# Reshaping a minibinder against a Dictyostelium poly [ADP-ribose] polymerase

The surface covered by this 81-residue minibinder centered on an exposed strand edge of poly [ADP-ribose] polymerase from Dictyostelium purpureum, flanked by hydrophobic side chains and a basic patch. All structures and binding effects described here were computed rather than measured.

Target sequence: MTPGNEKRRFHGTKIQCSLGINGNTNICTSSTCAVCRIIETSFILPVHSNKSHFLRFGPGIYFSSVSSKSNDYTNVLNGNKYMFLANVLVGKGEKYANNNQNITSPNPGYDSVLGETGFALNHDELIVYNIDQAKPSYLIIYS

Starting binder: MIKKVLKKLRKSKNGLAVIEEYMDELDDEELSVALKFMAYEGKGGAENVINIREALEELELIDDEEIKKLLKKYVKEIDEE

Modelled complex:
């Protein structure tokens, strides 16, 4: 891994419990509450067994430098949305302008994938393929 | 750096955009303060921030009194500048 390139990135995801509401700090046990699963086990690689989950750059862990982008992946439950701020070991990022669903790792010499996801971009999507490369640090509860 | 960020958070209607701009420049303590301040001020719709330190042992919501104490410290420093 190329040393020294650690960044903070957003990760928006799904909530299925009342974590952070009315003083609740209990992690739920529901398999569909991605927020609680990420808190409990850190990030995991997706099981890429369903084509309905289009992954532009394959089965990695997806982050964004842009909060509005990560907001697109959240749900609203009881008026609230949930977004992680994670520490990510980016290393040397391999830039992609086009989709490549077959990626399972960056090419040799790279540590991450930097994807272009918008019309005005600067590769605001970051994908890592090793669970050691990211840890959640904060959970932001917002509306 | 942190005082600049707090001043921007106070004036902004989009606190997440301010965090986004500075998140890679702040150290861990400064980022924690900035996130707490954003939530306390309600910027960008933020209502709470949970610090994830070791998920099962140290998952804590920031206490309202802890937030108030922290904010008083930094607001005082900003006002004195």
């Amino acid at each position: 891994m190329t040393p020294g390139n650690e960044k903070r990135r957003f990760h928006g995801t799904k909530i299925q419990c009342s974590l952070g509401i009315n003083g609740n700090t209990n992690i739920c046990t529901s398999s569909t509450c991605a927020v609680c699963r990420i808190i409990e086990t850190s990030f995991i690689l997706p099981v890429h067994s369903n084509k309905s989950h289009f992954l532009r750059f394959g089965p990695g862990i997806y982050f964004s430098s842009v909060s509005s982008k990560s907001n697109d992946y959240t749900n609203v439950l009881n008026g609230n949305k949930y977004m992680f701020l994670a520490n990510v070991l980016v290393g040397k990022g391999e830039k992609y302008a086009n989709n490549n669903q077959n990626i399972t790792s960056p090419n040799p010499g790279y540590d991450s994938v930097l994807g272009e996801t918008g019309f005005a971009l600067n590769h605001d999507e970051l994908i890592v393929y090793n669970i050691d490369q990211a840890k959640p640090s904060y959970l932001i509860i917002y509306s | 750096m942190i005082k600049k960020v707090l001043k921007k958070l106070r004036k902004s209607k989009n606190g997440l955009a301010v965090i986004e701009e500075y998140m890679d420049e702040l150290d861990d303590e400064e980022l924690s303060v900035a996130l707490k301040f954003m939530a306390y001020e309600g910027k960008g719709g933020a209502e709470n921030v949970i610090n994830i330190r070791e998920a099962l042992e140290e998952l804590e919501l920031i206490d309202d009194e802890e937030i108030k104490k922290l904010l008083k410290k930094y607001v005082k420093e900003i006002d004195e500048e």

The binder's strand paired with the target's strand around L139 and I141, while its second and third helices covered target R8, F10, Y138 and I140. Below, mutated residues belong to the binder and their contact partners to the target. Each mutant was built from and compared with the best design so far, called the reference.

## 1. M23G, I50K and E80K

M23, in helix 2, lay against target R8, F10 and S65. Strand residue I50 touched L19, L139 and I141, while E80 had no lasting contact. Predicted affinity was compromised, and the mutant was dropped. G23 kept only its backbone hydrogen bond to R8, K50 lost its contacts, and the binder shifted. Removing two hydrophobic side chains probably loosened both helix and strand.

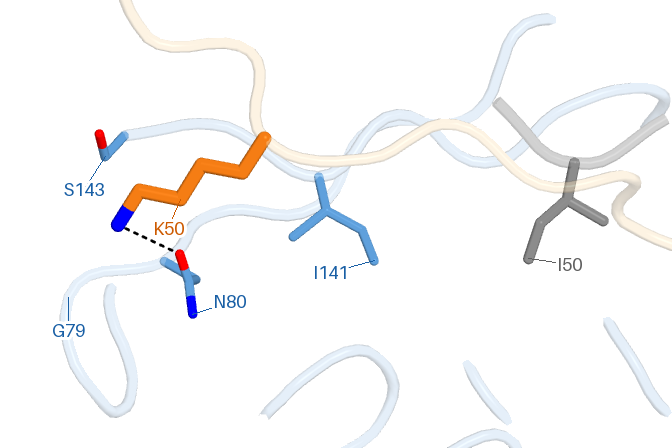
I50K near target G79, N80, I141 and S143, with the old binder laid onto the new pose (old side chain gray, new orange, target blue). Only one of the repeated predictions is pictured each time, with dashes for its possible hydrogen bonds; only those that persist from model to model count as bonds in the text.

## 2. M23R, M38I and L61A

M23 covered target R8, F10 and S65, M38 met I140, and L61 touched G23 and T25. Set against the reference, modelled affinity came out far behind. R23 lost F10 and brought positive charge near target R9, while I38 and A61 made no stable contacts. Repulsion and lost packing may both have contributed.

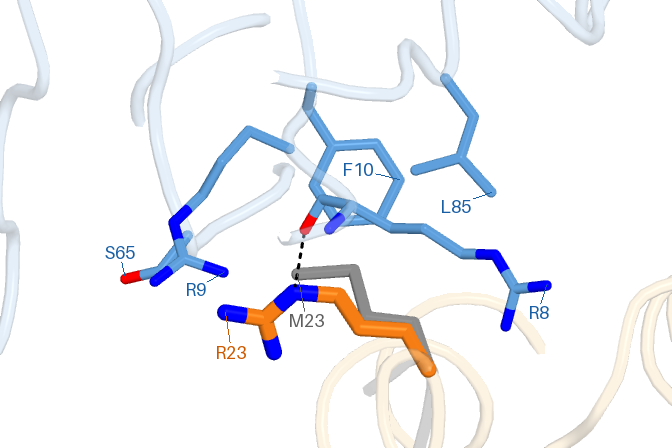
M23R beside target R8, R9, F10, S65 and L85.

## 3. L16E, L26K and L31N

L16 rested on target S67, I140 and Y142, and L31 on R8, L85 and Y138; the backbone of L26 bonded to R8. Calculations indicated that these mutations strongly disfavored complex formation. No reliable binding arrangement emerged, plausibly because polar groups were costly to bury against this largely hydrophobic surface.

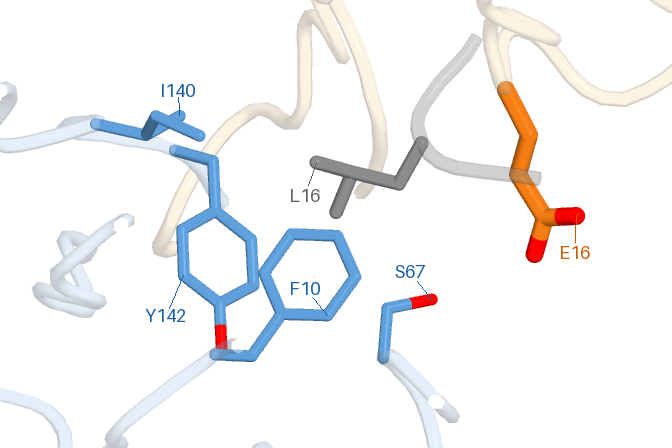
L16E laid onto the reference pose, near target F10, S67, I140 and Y142.

## 4. E47K

Strand residue E47 contacted the target only through a backbone hydrogen bond with I141. Predicted affinity improved, and this mutant became the reference. K47 kept that bond and added others to N80 and the backbone of G79, although binder L61 lost its contacts. Lysine's long, hydrogen-donating side chain probably suited this target loop better than glutamate did.

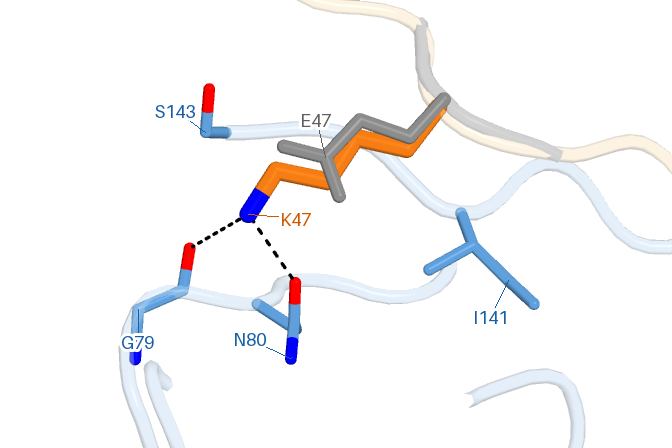
E47K with target G79, N80, I141 and S143.

## 5. E25K, S32T and E66K

S32, in helix 3, touched and hydrogen-bonded to target Y138; neither glutamate had a regular partner. Computed affinity came out about even with the reference, which was kept. T32 preserved both interactions, presumably because threonine is also small and carries a hydroxyl, and the lysines stayed off the interface.

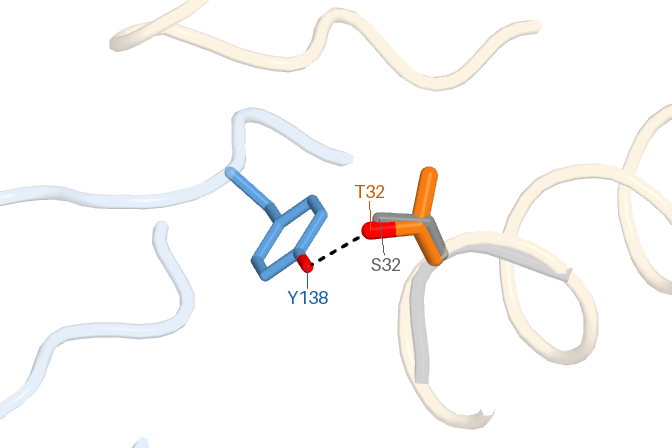
S32T beside target Y138.

## 6. L16F, S32T and A55Y

L16 contacted target S67, I140 and Y142, S32 engaged Y138, and A55, in helix 4, only grazed I39. Calculations indicated that the combination favored complex formation, and all three mutations entered the reference. F16 additionally reached F10, while Y55 lay across T25, I27 and I39 and bonded to the T25 backbone. T32 behaved like serine, so the aromatic rings probably helped by filling open space, though neither was tested alone.

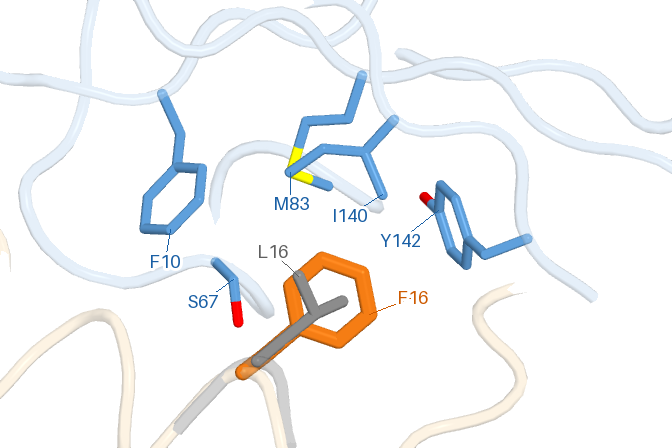
L16F among target F10, S67, M83, I140 and Y142.

## 7. E25K

E25, in helix 2, had no persistent target partner. Predicted affinity was essentially unaltered, and the reference stood. K25 found no partner either, suggesting that charge mattered little here.

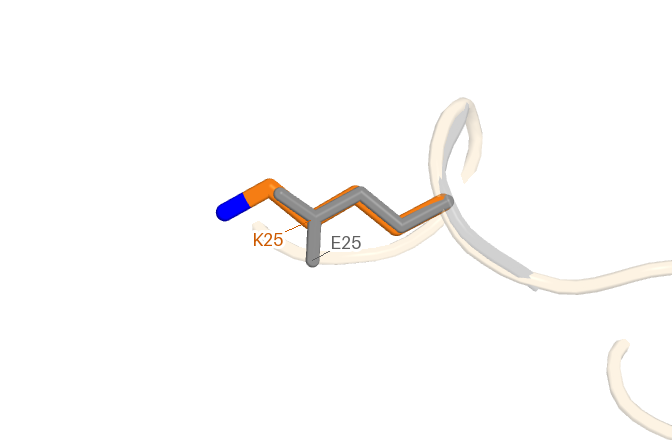
E25K, with no target residue near enough to draw.

## 8. I50Y

I50 touched target L19 and L139 and paired with the L139 backbone. Modelled affinity came out roughly level with the reference, so isoleucine stayed. Y50 kept the backbone bond but leaned on G20, T25 and I141 instead, apparently trading one set of contacts for a comparable one.

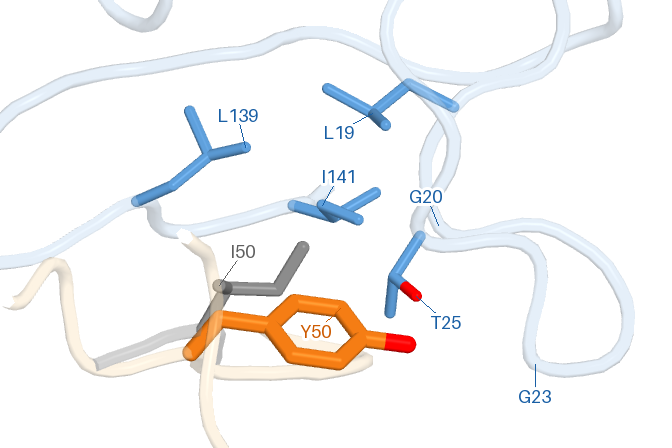
I50Y with target L19, G20, T25, L139 and I141.

## 9. D28E, L35Y and N51W

D28 formed a salt bridge with target R8, while L35 and N51 rested on Y138. Calculations indicated that this mutant disfavored complex formation. Y35 added L85 and I140, and W51 stayed on Y138, but E28 lost the salt bridge and binder Y55 lost its bond to T25. Extra packing seemingly could not replace well-placed polar interactions.

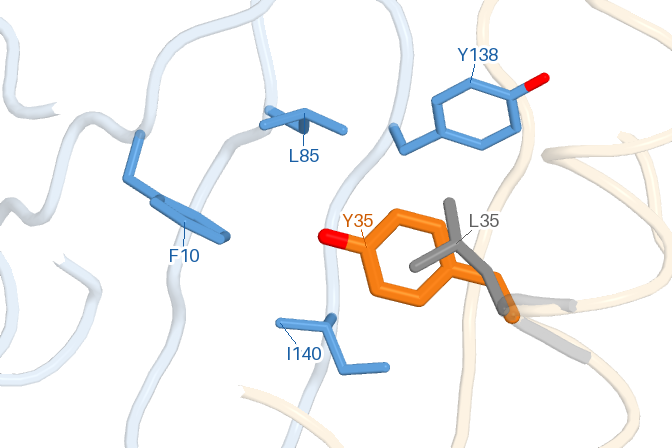
L35Y among target F10, L85, Y138 and I140.

## 10. D27S, T32E and R53E

D27 and R53 only brushed target R8 and S137, respectively, and T32 hydrogen-bonded to Y138. Expected affinity was about unchanged, and the reference was retained. E32 lost the hydrogen bond but still lay against Y138, suggesting the bond was dispensable. The other two positions remained peripheral.

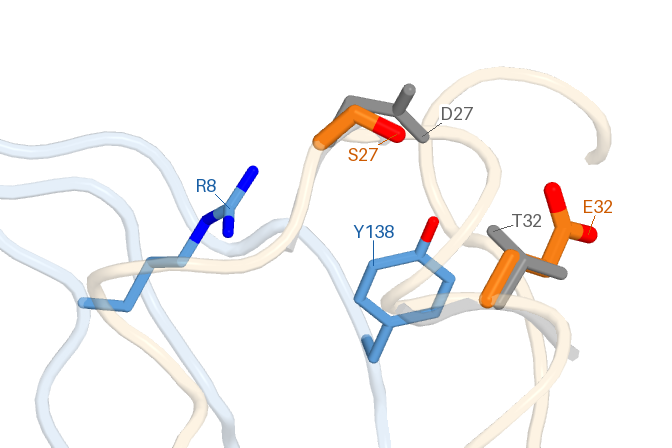
T32E and D27S with target R8 and Y138.

## 11. N48A, I50L and Y55A

N48 bonded to the backbones of target G20 and I141, I50 touched L19 and L139, and Y55 covered T25, I27 and I39. Predicted affinity fell behind the reference. L50 preserved its contacts, whereas A48 lost the G20 bond and A55 lost all of tyrosine's interactions. The two truncations were the likelier causes.

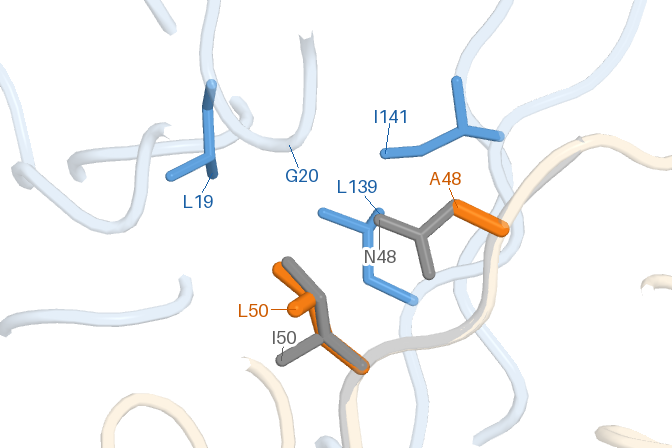
I50L and N48A with target L19, G20, L139 and I141.

## 12. L26R, L35F and I52W

The L26 backbone bonded to target R8, and L35 touched Y138. I52, in helix 4, nestled among I39, F84, P136, S137 and Y138. In the calculations, these mutations heavily disfavored complex formation. The binder could not be placed with confidence. Tryptophan may have overfilled the pocket, but the other mutations could also have contributed.

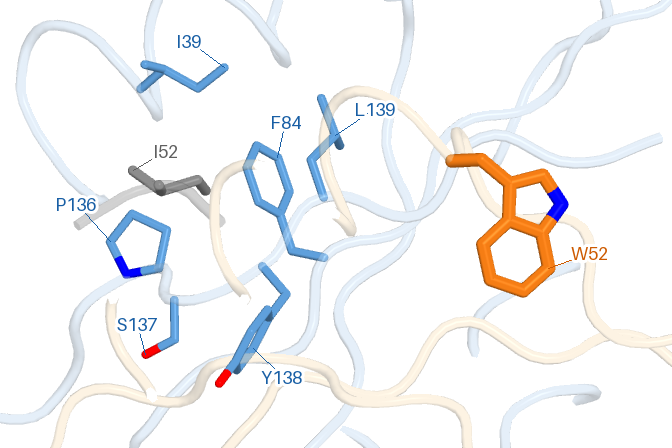
I52W laid onto the reference pose, among target I39, F84 and P136 through L139.

## 13. I50L

I50 sat against target L19 and L139. Predicted affinity was practically unaltered, leaving the reference in place. L50 kept both contacts and the backbone pairing, and also reached I141. This tolerance supported the inference that the alanines had weakened mutant 11.

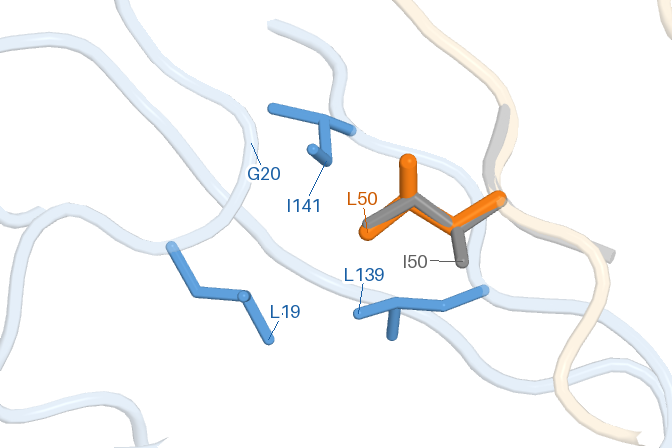
I50L beside target L19, G20, L139 and I141.

## 14. V49W, I50F and I52Y

V49 touched target Y138 and I140, I50 met L19 and L139, and I52 occupied the pocket lined by F84. Computed affinity came out far behind the reference. W49 lost I140, F50 exchanged L19 for G20 and I141, and Y52 gained L139 but lost F84 and P136. Binder Y55 also left T25 and I27, suggesting that three large rings disrupted the local fit.

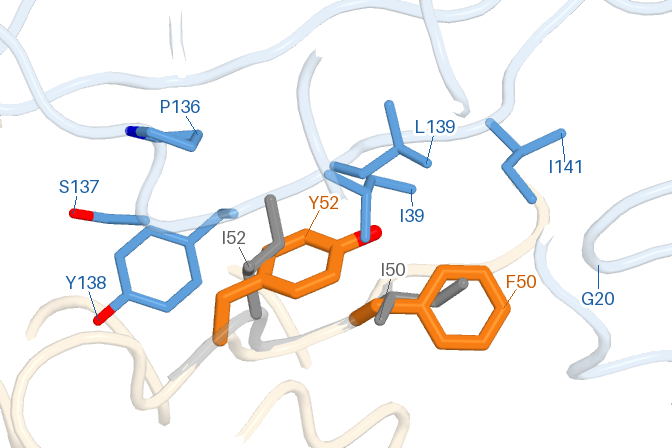
I52Y and I50F with target G20, I39, P136 through L139, and I141.

## 15. A46R, I50V and L56M

Loop residue A46 skimmed target I140, I141 and Y142, I50 contacted L19 and L139, and L56 grazed I39. Calculations indicated that the set strongly disfavored complex formation. R46 and M56 held no contacts, V50 retained only its backbone bond, and binder Y55 lost T25. Valine may have been too short, or arginine too bulky, but their effects were not separated.

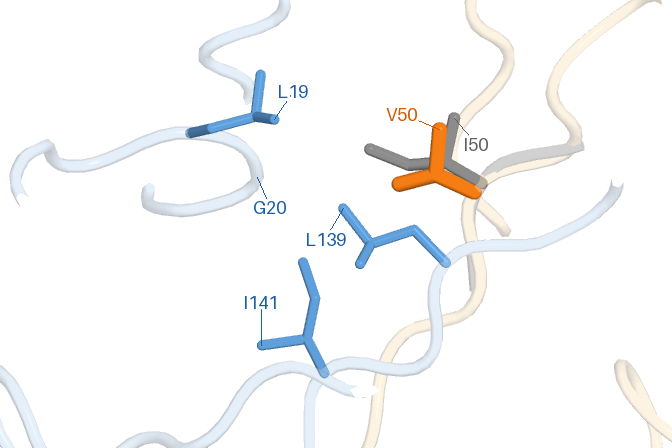
I50V near target L19, G20, L139 and I141.

## 16. D24N

D24, in helix 2, touched target K7, bonded to the R8 backbone and formed a salt bridge with R9. Predicted affinity was about the same, so aspartate remained. N24 lost the salt bridge but kept the other interactions and settled against R8, implying that the charge was not essential.

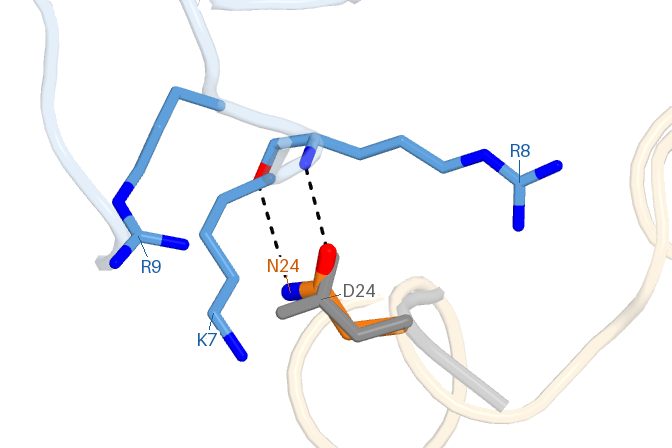
D24N with target K7, R8 and R9.

## What this target wants from a binder

The best design was mutant 6, carrying L16F, S32T, E47K and A55Y. Its predicted binding was far better than that of the starting binder.

Final binder: MIKKVLKKLRKSKNGFAVIEEYMDELDDEELTVALKFMAYEGKGGAKNVINIREYLEELELIDDEEIKKLLKKYVKEIDEE

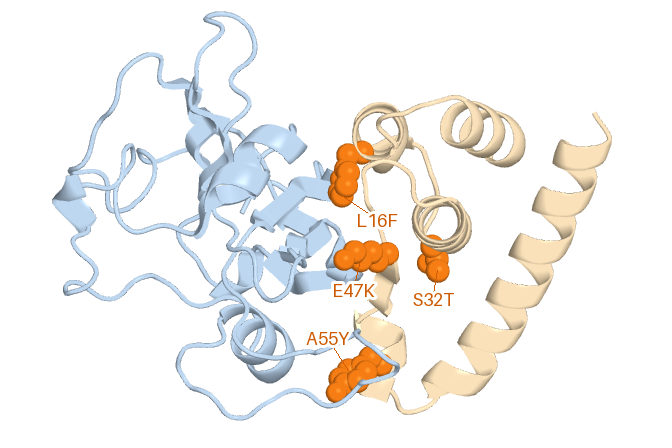
The final complex, with the target pale blue, the binder pale orange and the mutated side chains as orange spheres.

The predictions favored a binder that kept its backbone pairing with target S137, L139 and I141, with lysine at position 47 reaching target N80. Binder position 50 accepted isoleucine, leucine or tyrosine, while I52 appeared to need its compact hydrophobic shape. Aromatic residues at 16 and 55 were favored together. Around target R8, the best design retained hydrophobic M23 and L31 and the D28 salt bridge, whereas charge at binder positions 24 and 25 mattered little.

The predictions argued against large rings at 52, against replacing hydrophobic residues at 16, 23, 31 or 50 with charged or small polar ones, and against trimming side chains that reached the target. These warnings all came from combined mutations, so each is less certain than the single-mutation results.